Interviewer: The target is a KTSC domain-containing protein from an unclassified Chelativorans, possibly just one domain of it: MAVVEKTRFPDSEVVSAIRYFAPRRELEVRFTSGRTYLYHEVPQDEFDGFKWAESAGGYFNEHIRDRYRHTKLK

The starting design is a helical minibinder of 87 residues: ALAAAELLTENSIYLLATGNDPALSAIYSYYESILRRNASSKKTKKKAKKKLKKFKKMLKALKKGKLSLAERIRLAKILLRRIKRAA

Predicted complex (target, then binder):
């Protein structure tokens, strides 16, 4: 079972990387500013959509930011 | 020509997931034709080109063999859903 999947977005000016912790259904989002947030109760299909999004910043704003509880990691 | 992507069976998902060249080529051509048909302005043509480029990147990932079977199945489903949304 894959515990952690990581995807980087080298062309994004907003989101630099995401990590998904499949057993916990947690999505870590790292921003180009250096800030990192952990989003809770995120289904696998949402991570898959984010991973292959046409715009990582757009996907975050439209699908993630206001739809899931989050904790600031740093 | 492919029937509407929505009508494809589970066998089509496995063909895509395993990197079957005829299947990948067929969905690329179908998606390209839809995007080009729908792109009438200079702005929409630029958007279509970007969408097609990202679609091609997803197809290359299926060909390269670096993804697990589960990842390949999930990616194949995303590809078909993207086609359905564009059609």
């Amino acid at each position: 079972m894959a515990v952690v999947e990581k995807t980087r977005f080298p062309d994004s000016e907003v989101v630099s990387a995401i990590r998904y912790f499949a057993p916990r259904r947690e999505l870590e989002v790292r921003f180009t500013s250096g800030r990192t947030y952990l989003y809770h109760e995120v289904p696998q299909d949402e991570f898959d959509g984010f991973k292959w999004a046409e715009s990582a910043g757009g996907y975050f704003n439209e699908h993630i930011r206001d739809r899931y509880r989050h904790t600031k990691l740093k | 020509a492919l029937a509407a992507a929505e009508l494809l069976t589970e066998n089509s998902i496995y063909l895509l997931a395993t990197g079957n060249d005829p299947a990948l080529s067929a969905i690329y051509s179908y998606y390209e034709s839809i995007l080009r048909r729908n792109a009438s302005s200079k702005k929409t043509k630029k958007k279509a080109k970007k969408k097609l480029k990202k679609f091609k990147k997803m197809l290359k990932a299926l060909k390269k063999g670096k993804l697990s079977l589960a990842e390949r199945i999930r990616l194949a489903k995303i590809l078909l859903r993207r086609i359905k949304r564009a059609a």

How does it sit on the target?

Designer: It has no placement we can trust. All structures and binding effects here are computed, not measured. Each variant is compared with the current lead, initially this design, and residues are the binder's unless assigned to the target.

Interviewer: R74T/L75Q changes two neighbours in helix 5, neither with reliable contacts. Does it weaken or strengthen the predicted association?

Designer: It weakens it, so the starting design stays. Both new side chains are polar and uncharged, but the binder's position remains uncertain, leaving no contacts to explain the loss.

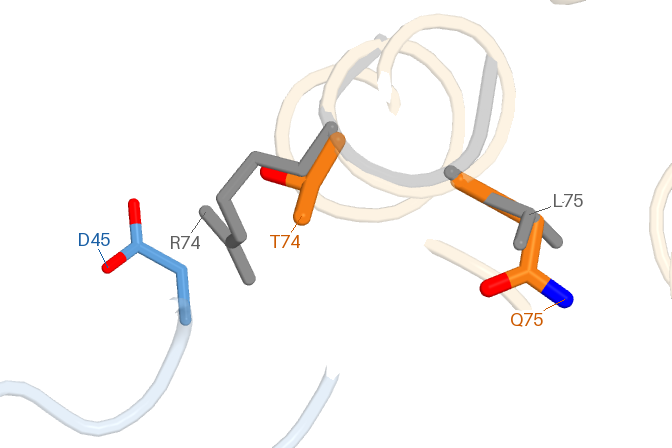
R74T/L75Q near target D45, with the old binder laid onto the new pose; old side chains are gray, new ones orange and target residues blue. Here and below, any dashes link polar atoms that lie close in one sampled model; a bond that most other predictions lack is treated as absent in the text.

Interviewer: A61S/L75P alters helices 4 and 5, again with no known contacts. Tell me if it compromises binding.

Designer: Yes, predicted binding suffers, and the placement is still unresolved. Proline may disrupt helix 5, though its effect can't be separated from the serine's.

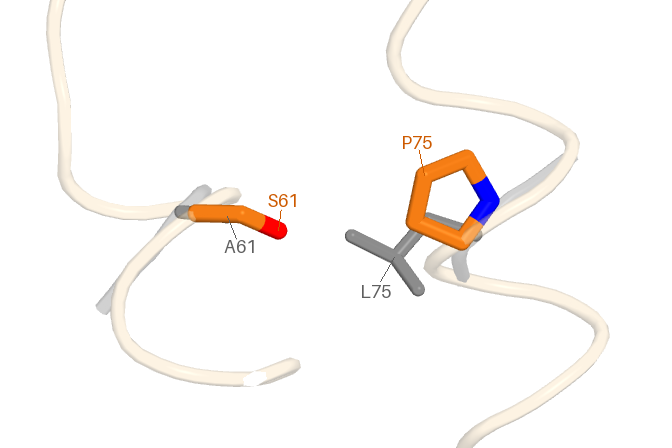
A61S/L75P, with the old binder laid onto the new pose and no target residue close enough to draw.

Interviewer: E71R/R82N replaces two charged helix 5 residues with no established partners. Should it be considered a gain-of-binding variant?

Designer: Yes, it gains predicted binding and becomes the current lead. The binder now docks in a defined way. R71 forms salt bridges with target E5 and D48 and rests against target Q44, while N82 only grazes target E54. Putting a positive charge in place of a negative one plausibly suits that acidic patch, although the two changes arrive together.

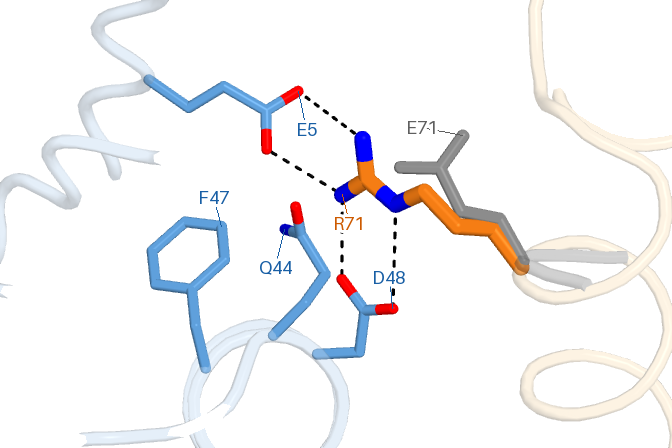
E71R beside target E5, Q44, F47 and D48, with the old binder laid onto the new pose.

Interviewer: R71K/R74Q changes that arginine and also R74, which lies against target D45 and pairs with target D48. Does it improve binding, or is it a liability?

Designer: It's predicted to be a serious liability, and the docking becomes uncertain. Lysine keeps the charge but lacks arginine's broad guanidinium group, so it may struggle to bridge two carboxylates. Glutamine also removes a charge.

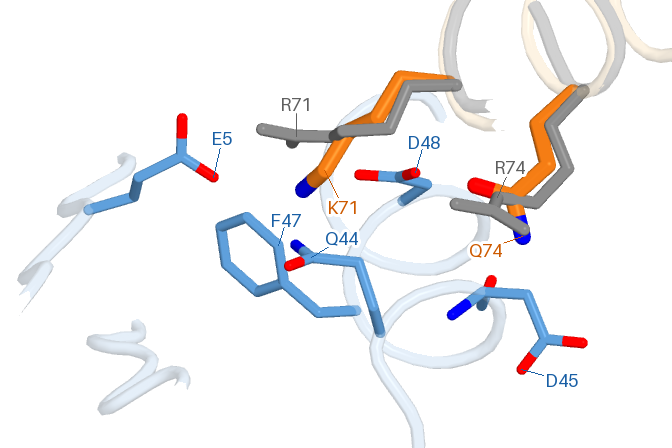
R71K/R74Q laid onto the earlier pose, with target E5, Q44, D45, F47 and D48.

Interviewer: In K50I/R71Y, helix 4's K50 has a salt bridge to target D11, and R71 has its pair to target E5 and D48. Does this variant hold on more tightly?

Designer: Seemingly not; its modelled grip loosens greatly, and no dependable placement remains. Neither isoleucine nor tyrosine can form those salt bridges, which probably matters.

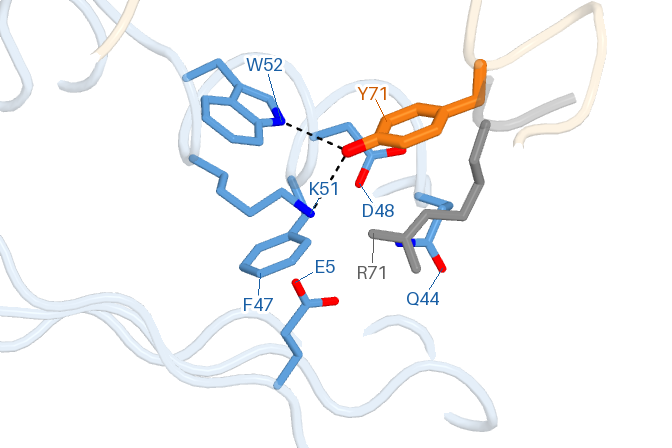
R71Y with target E5, Q44, F47, D48, K51 and W52.

Interviewer: Y31, in helix 3, brushes target E54. K54, in helix 4, lies against target W52 and hydrogen-bonds to the backbone of target A53. Is Y31R/K54R likely to make the binder stickier?

Designer: No, it's predicted to be less sticky. R31 gains a salt bridge to target E54, but R54 shifts against that same glutamate and gives up both of the lysine's contacts. Those may be worth more than the added charge pair.

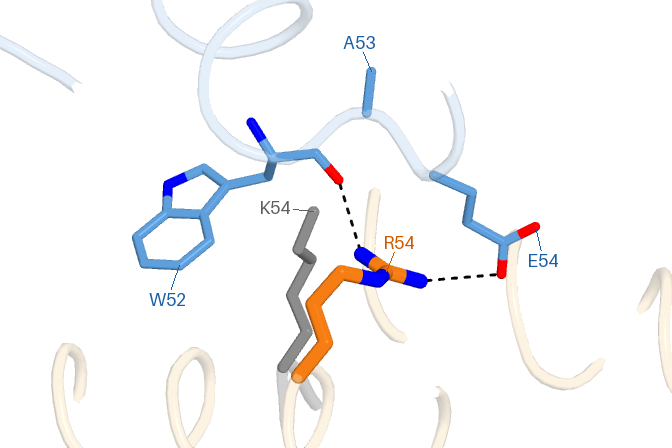
K54R with target W52, A53 and E54.

Interviewer: R74N/N82H changes the arginine touching target D45 and D48, and the asparagine grazing target E54. Does the predicted association weaken or strengthen?

Designer: It strengthens greatly, making this the current lead. H82 hydrogen-bonds to the backbone of target W52 and to target E54, and packs against that glutamate. N74 still touches target D45 but has no salt bridge, and the binder's K51 slips mostly away from target E54. The histidine's contacts seem the likeliest explanation, though neither change appears alone.

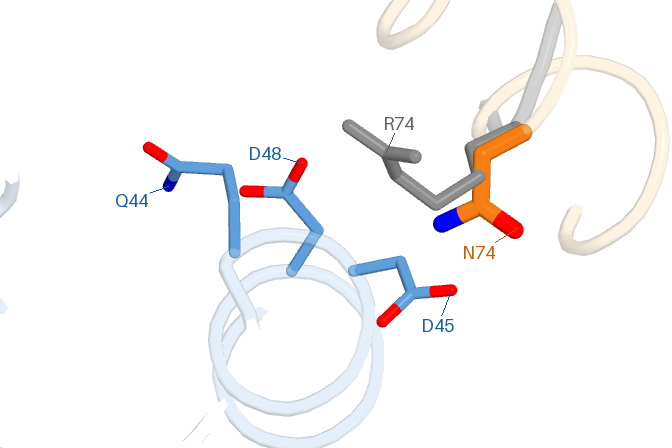
R74N with target Q44, D45 and D48.

Interviewer: K51A/R71K changes that helix 4 lysine, now just skimming target E54, and the arginine bridging target E5 and D48. Tell me if binding is compromised.

Designer: Yes, severely in the prediction, and the binder has no settled position. K51 has little contact to lose, so suspicion falls on lysine at 71 again: positive charge alone may not suffice.

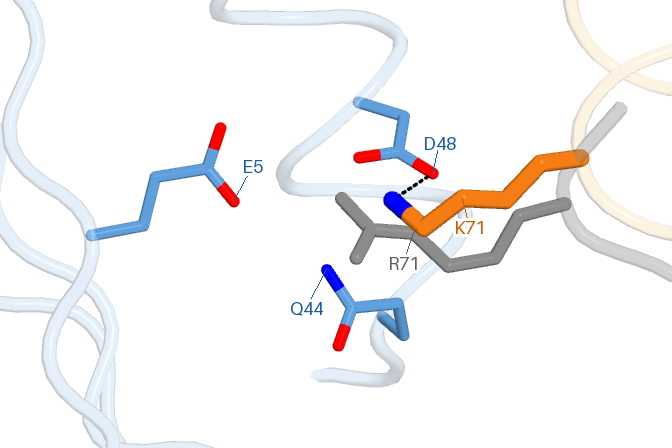
R71K with target E5, Q44 and D48.

Interviewer: I34Y/K64S involves residues in helices 3 and 4 that make no consistent target contact. Is it a gain-of-binding variant?

Designer: No, it loses predicted binding. Neither replacement touches the target consistently either, so the contacts don't explain this.

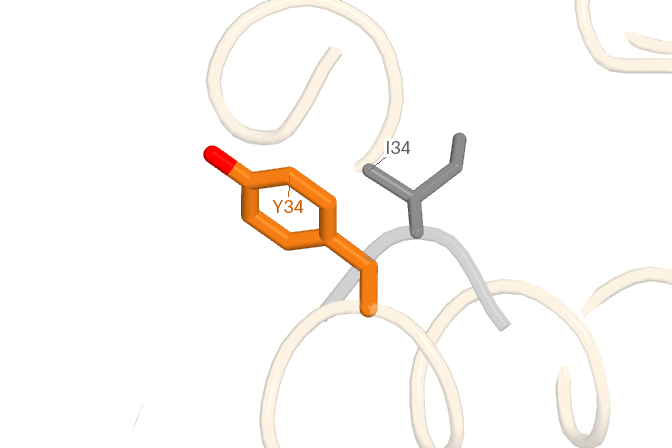
I34Y, with no target residue close enough to draw.

Interviewer: K51 skims target E54, while K54 engages target W52 and the backbone of target A53. Is K51R/K54Y an improvement or a liability?

Designer: A large predicted liability. R51 makes a salt bridge with target E54, but Y54 scarcely reaches target W52 and A53. Both replacements of K54 lose its backbone hydrogen bond, suggesting that lysine's slender chain and amine tip fit particularly well.

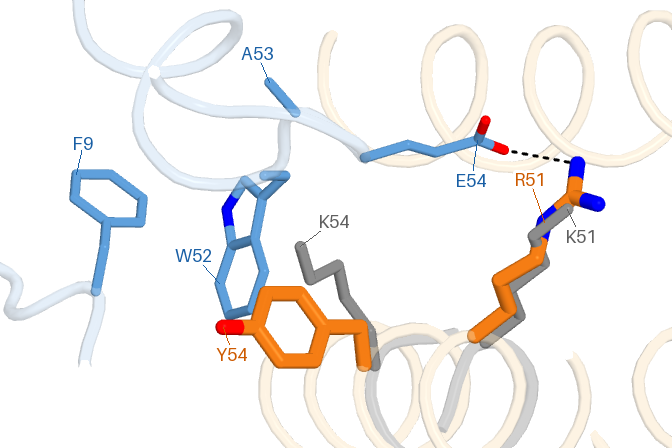
K51R/K54Y with target F9, W52, A53 and E54.

Interviewer: R71Q/I78L changes the bridging arginine and a helix 5 isoleucine nestled against target D48 and W52. Does it hold the target more tightly?

Designer: Seemingly not; the computed grip is far looser and the docking unreliable. Glutamine lacks the charge for salt bridges, which could be enough, so we can't judge leucine at 78 separately.

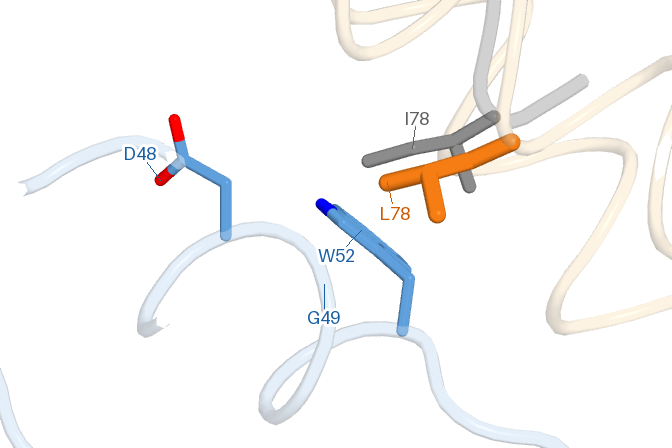
I78L with target D48, G49 and W52.

Interviewer: N74 touches target D45, and L75 packs against target W52. Is N74S/L75D likely to be stickier?

Designer: No, it's expected to be far less sticky, with no clear placement. Aspartate puts a negative charge where leucine covers an aromatic ring, near an already acidic surface. That seems unfavorable, though serine may contribute.

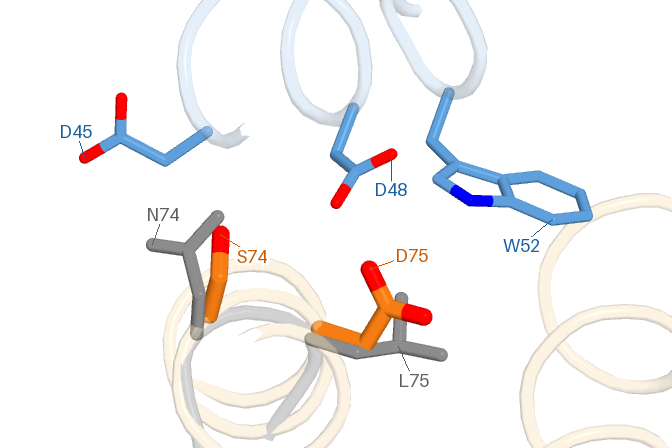
N74S/L75D laid onto the earlier pose, with target D45, D48 and W52.

Interviewer: K57, in helix 4, also leans on target W52, and R71 pairs with target E5 and D48. Does K57M/R71A weaken or strengthen the association?

Designer: It weakens it sharply in the prediction, leaving the docking unresolved. Methionine could plausibly pack against tryptophan, but alanine can't reach either carboxylate, making it the likelier cause.

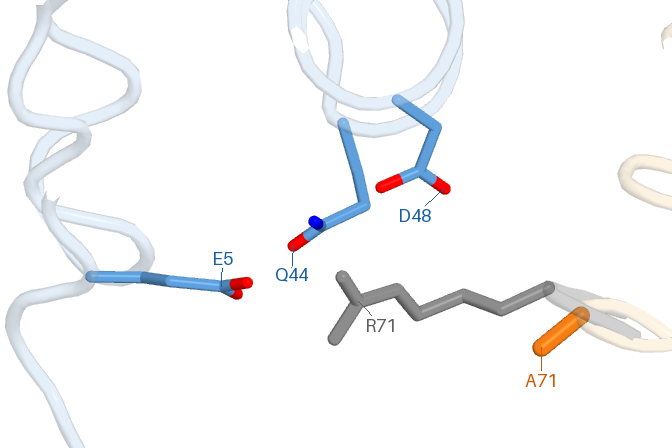
R71A with target E5, Q44 and D48.

Interviewer: K51H/R71Y changes the light contact with target E54 and the same two salt bridges. Tell me if it compromises binding.

Designer: Yes, predicted binding drops steeply, and the placement is again doubtful. Tyrosine at 71 fares poorly with both accompanying changes, suggesting that bulk and a hydroxyl can't replace arginine's charged group.

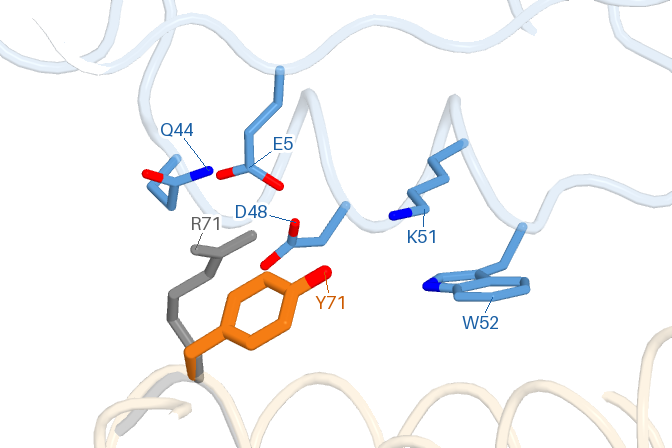
R71Y laid onto the earlier pose, with target E5, Q44, D48, K51 and W52.

Interviewer: K50 pairs with target D11, and L75 rests on target W52. Should K50H/L75E be considered a gain of binding?

Designer: No, it's a large predicted loss, with no trustworthy docking. Histidine is mostly neutral and so a poor salt-bridge partner, while glutamate brings another acid beside the tryptophan. Either could be responsible.

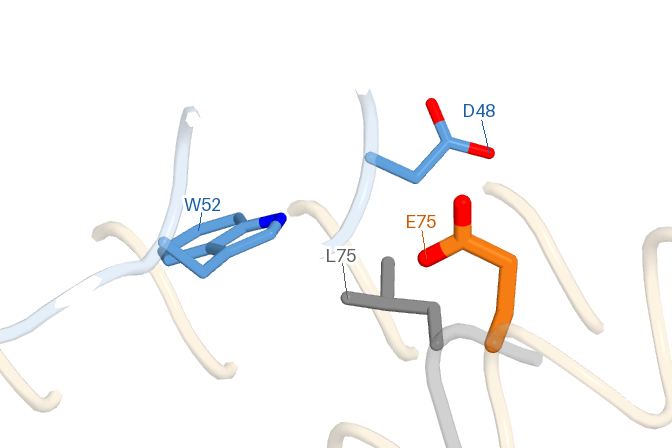
L75E with target D48 and W52.

Interviewer: K51L/R72K changes the lysine skimming target E54 and a helix 5 arginine with no lasting target contact. Does it improve binding, or is it a liability?

Designer: It improves predicted binding and becomes the current lead. L51 packs against target E54, perhaps along the nonpolar part of its side chain, while K72 makes no lasting contact. K50 adds packing against target D11, although H82 loses its hydrogen bond to target E54. Closer packing may explain the gain, but neither change is isolated.

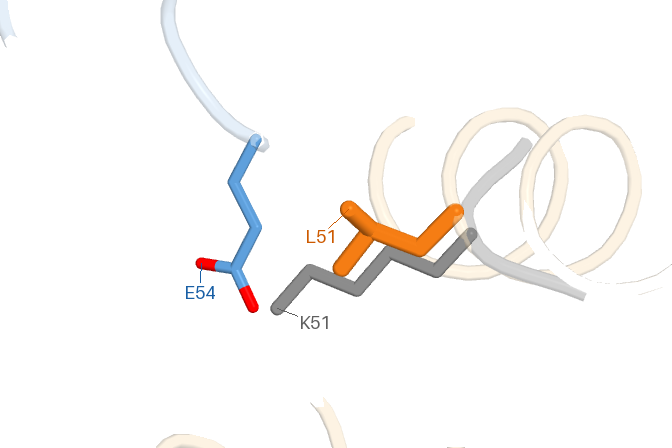
K51L with target E54.

Interviewer: Which design is best overall?

Designer: That one, carrying K51L/E71R/R72K/R74N/R82H. It's predicted to bind far better than the start, with a confidently modelled interface: ALAAAELLTENSIYLLATGNDPALSAIYSYYESILRRNASSKKTKKKAKKLLKKFKKMLKALKKGKLSLARKINLAKILLRHIKRAA

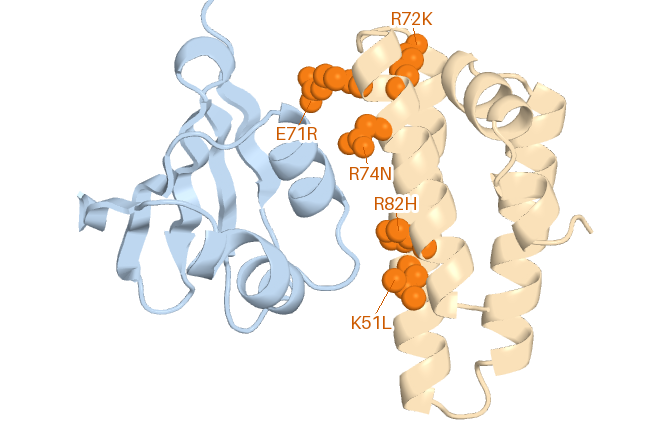
The final complex, with the target pale blue, the binder pale orange and side chains that differ from the start as orange spheres.

Interviewer: What does this target want from a binder?

Designer: The predictions favor helices 4 and 5 surrounding target W52 and meeting the nearby acids. Nonpolar M58, L75 and I78 pack against the tryptophan, along with the long chains of K54 and K57. Arginine at 71 bridges target E5 and D48, lysine at 50 pairs with target D11, and lysine at 54 and histidine at 82 hydrogen-bond to the target's backbone. L51, H82 and R85 pack around target E54, and a neutral asparagine at 74 is enough beside target D45.

They disfavor replacing R71, even with lysine, replacing K50 or K54, and putting acids at 75. Extra salt bridges to target E54 don't appear to compensate for losing K54's contacts. Since all changes come in pairs, these preferences for single positions remain inferences.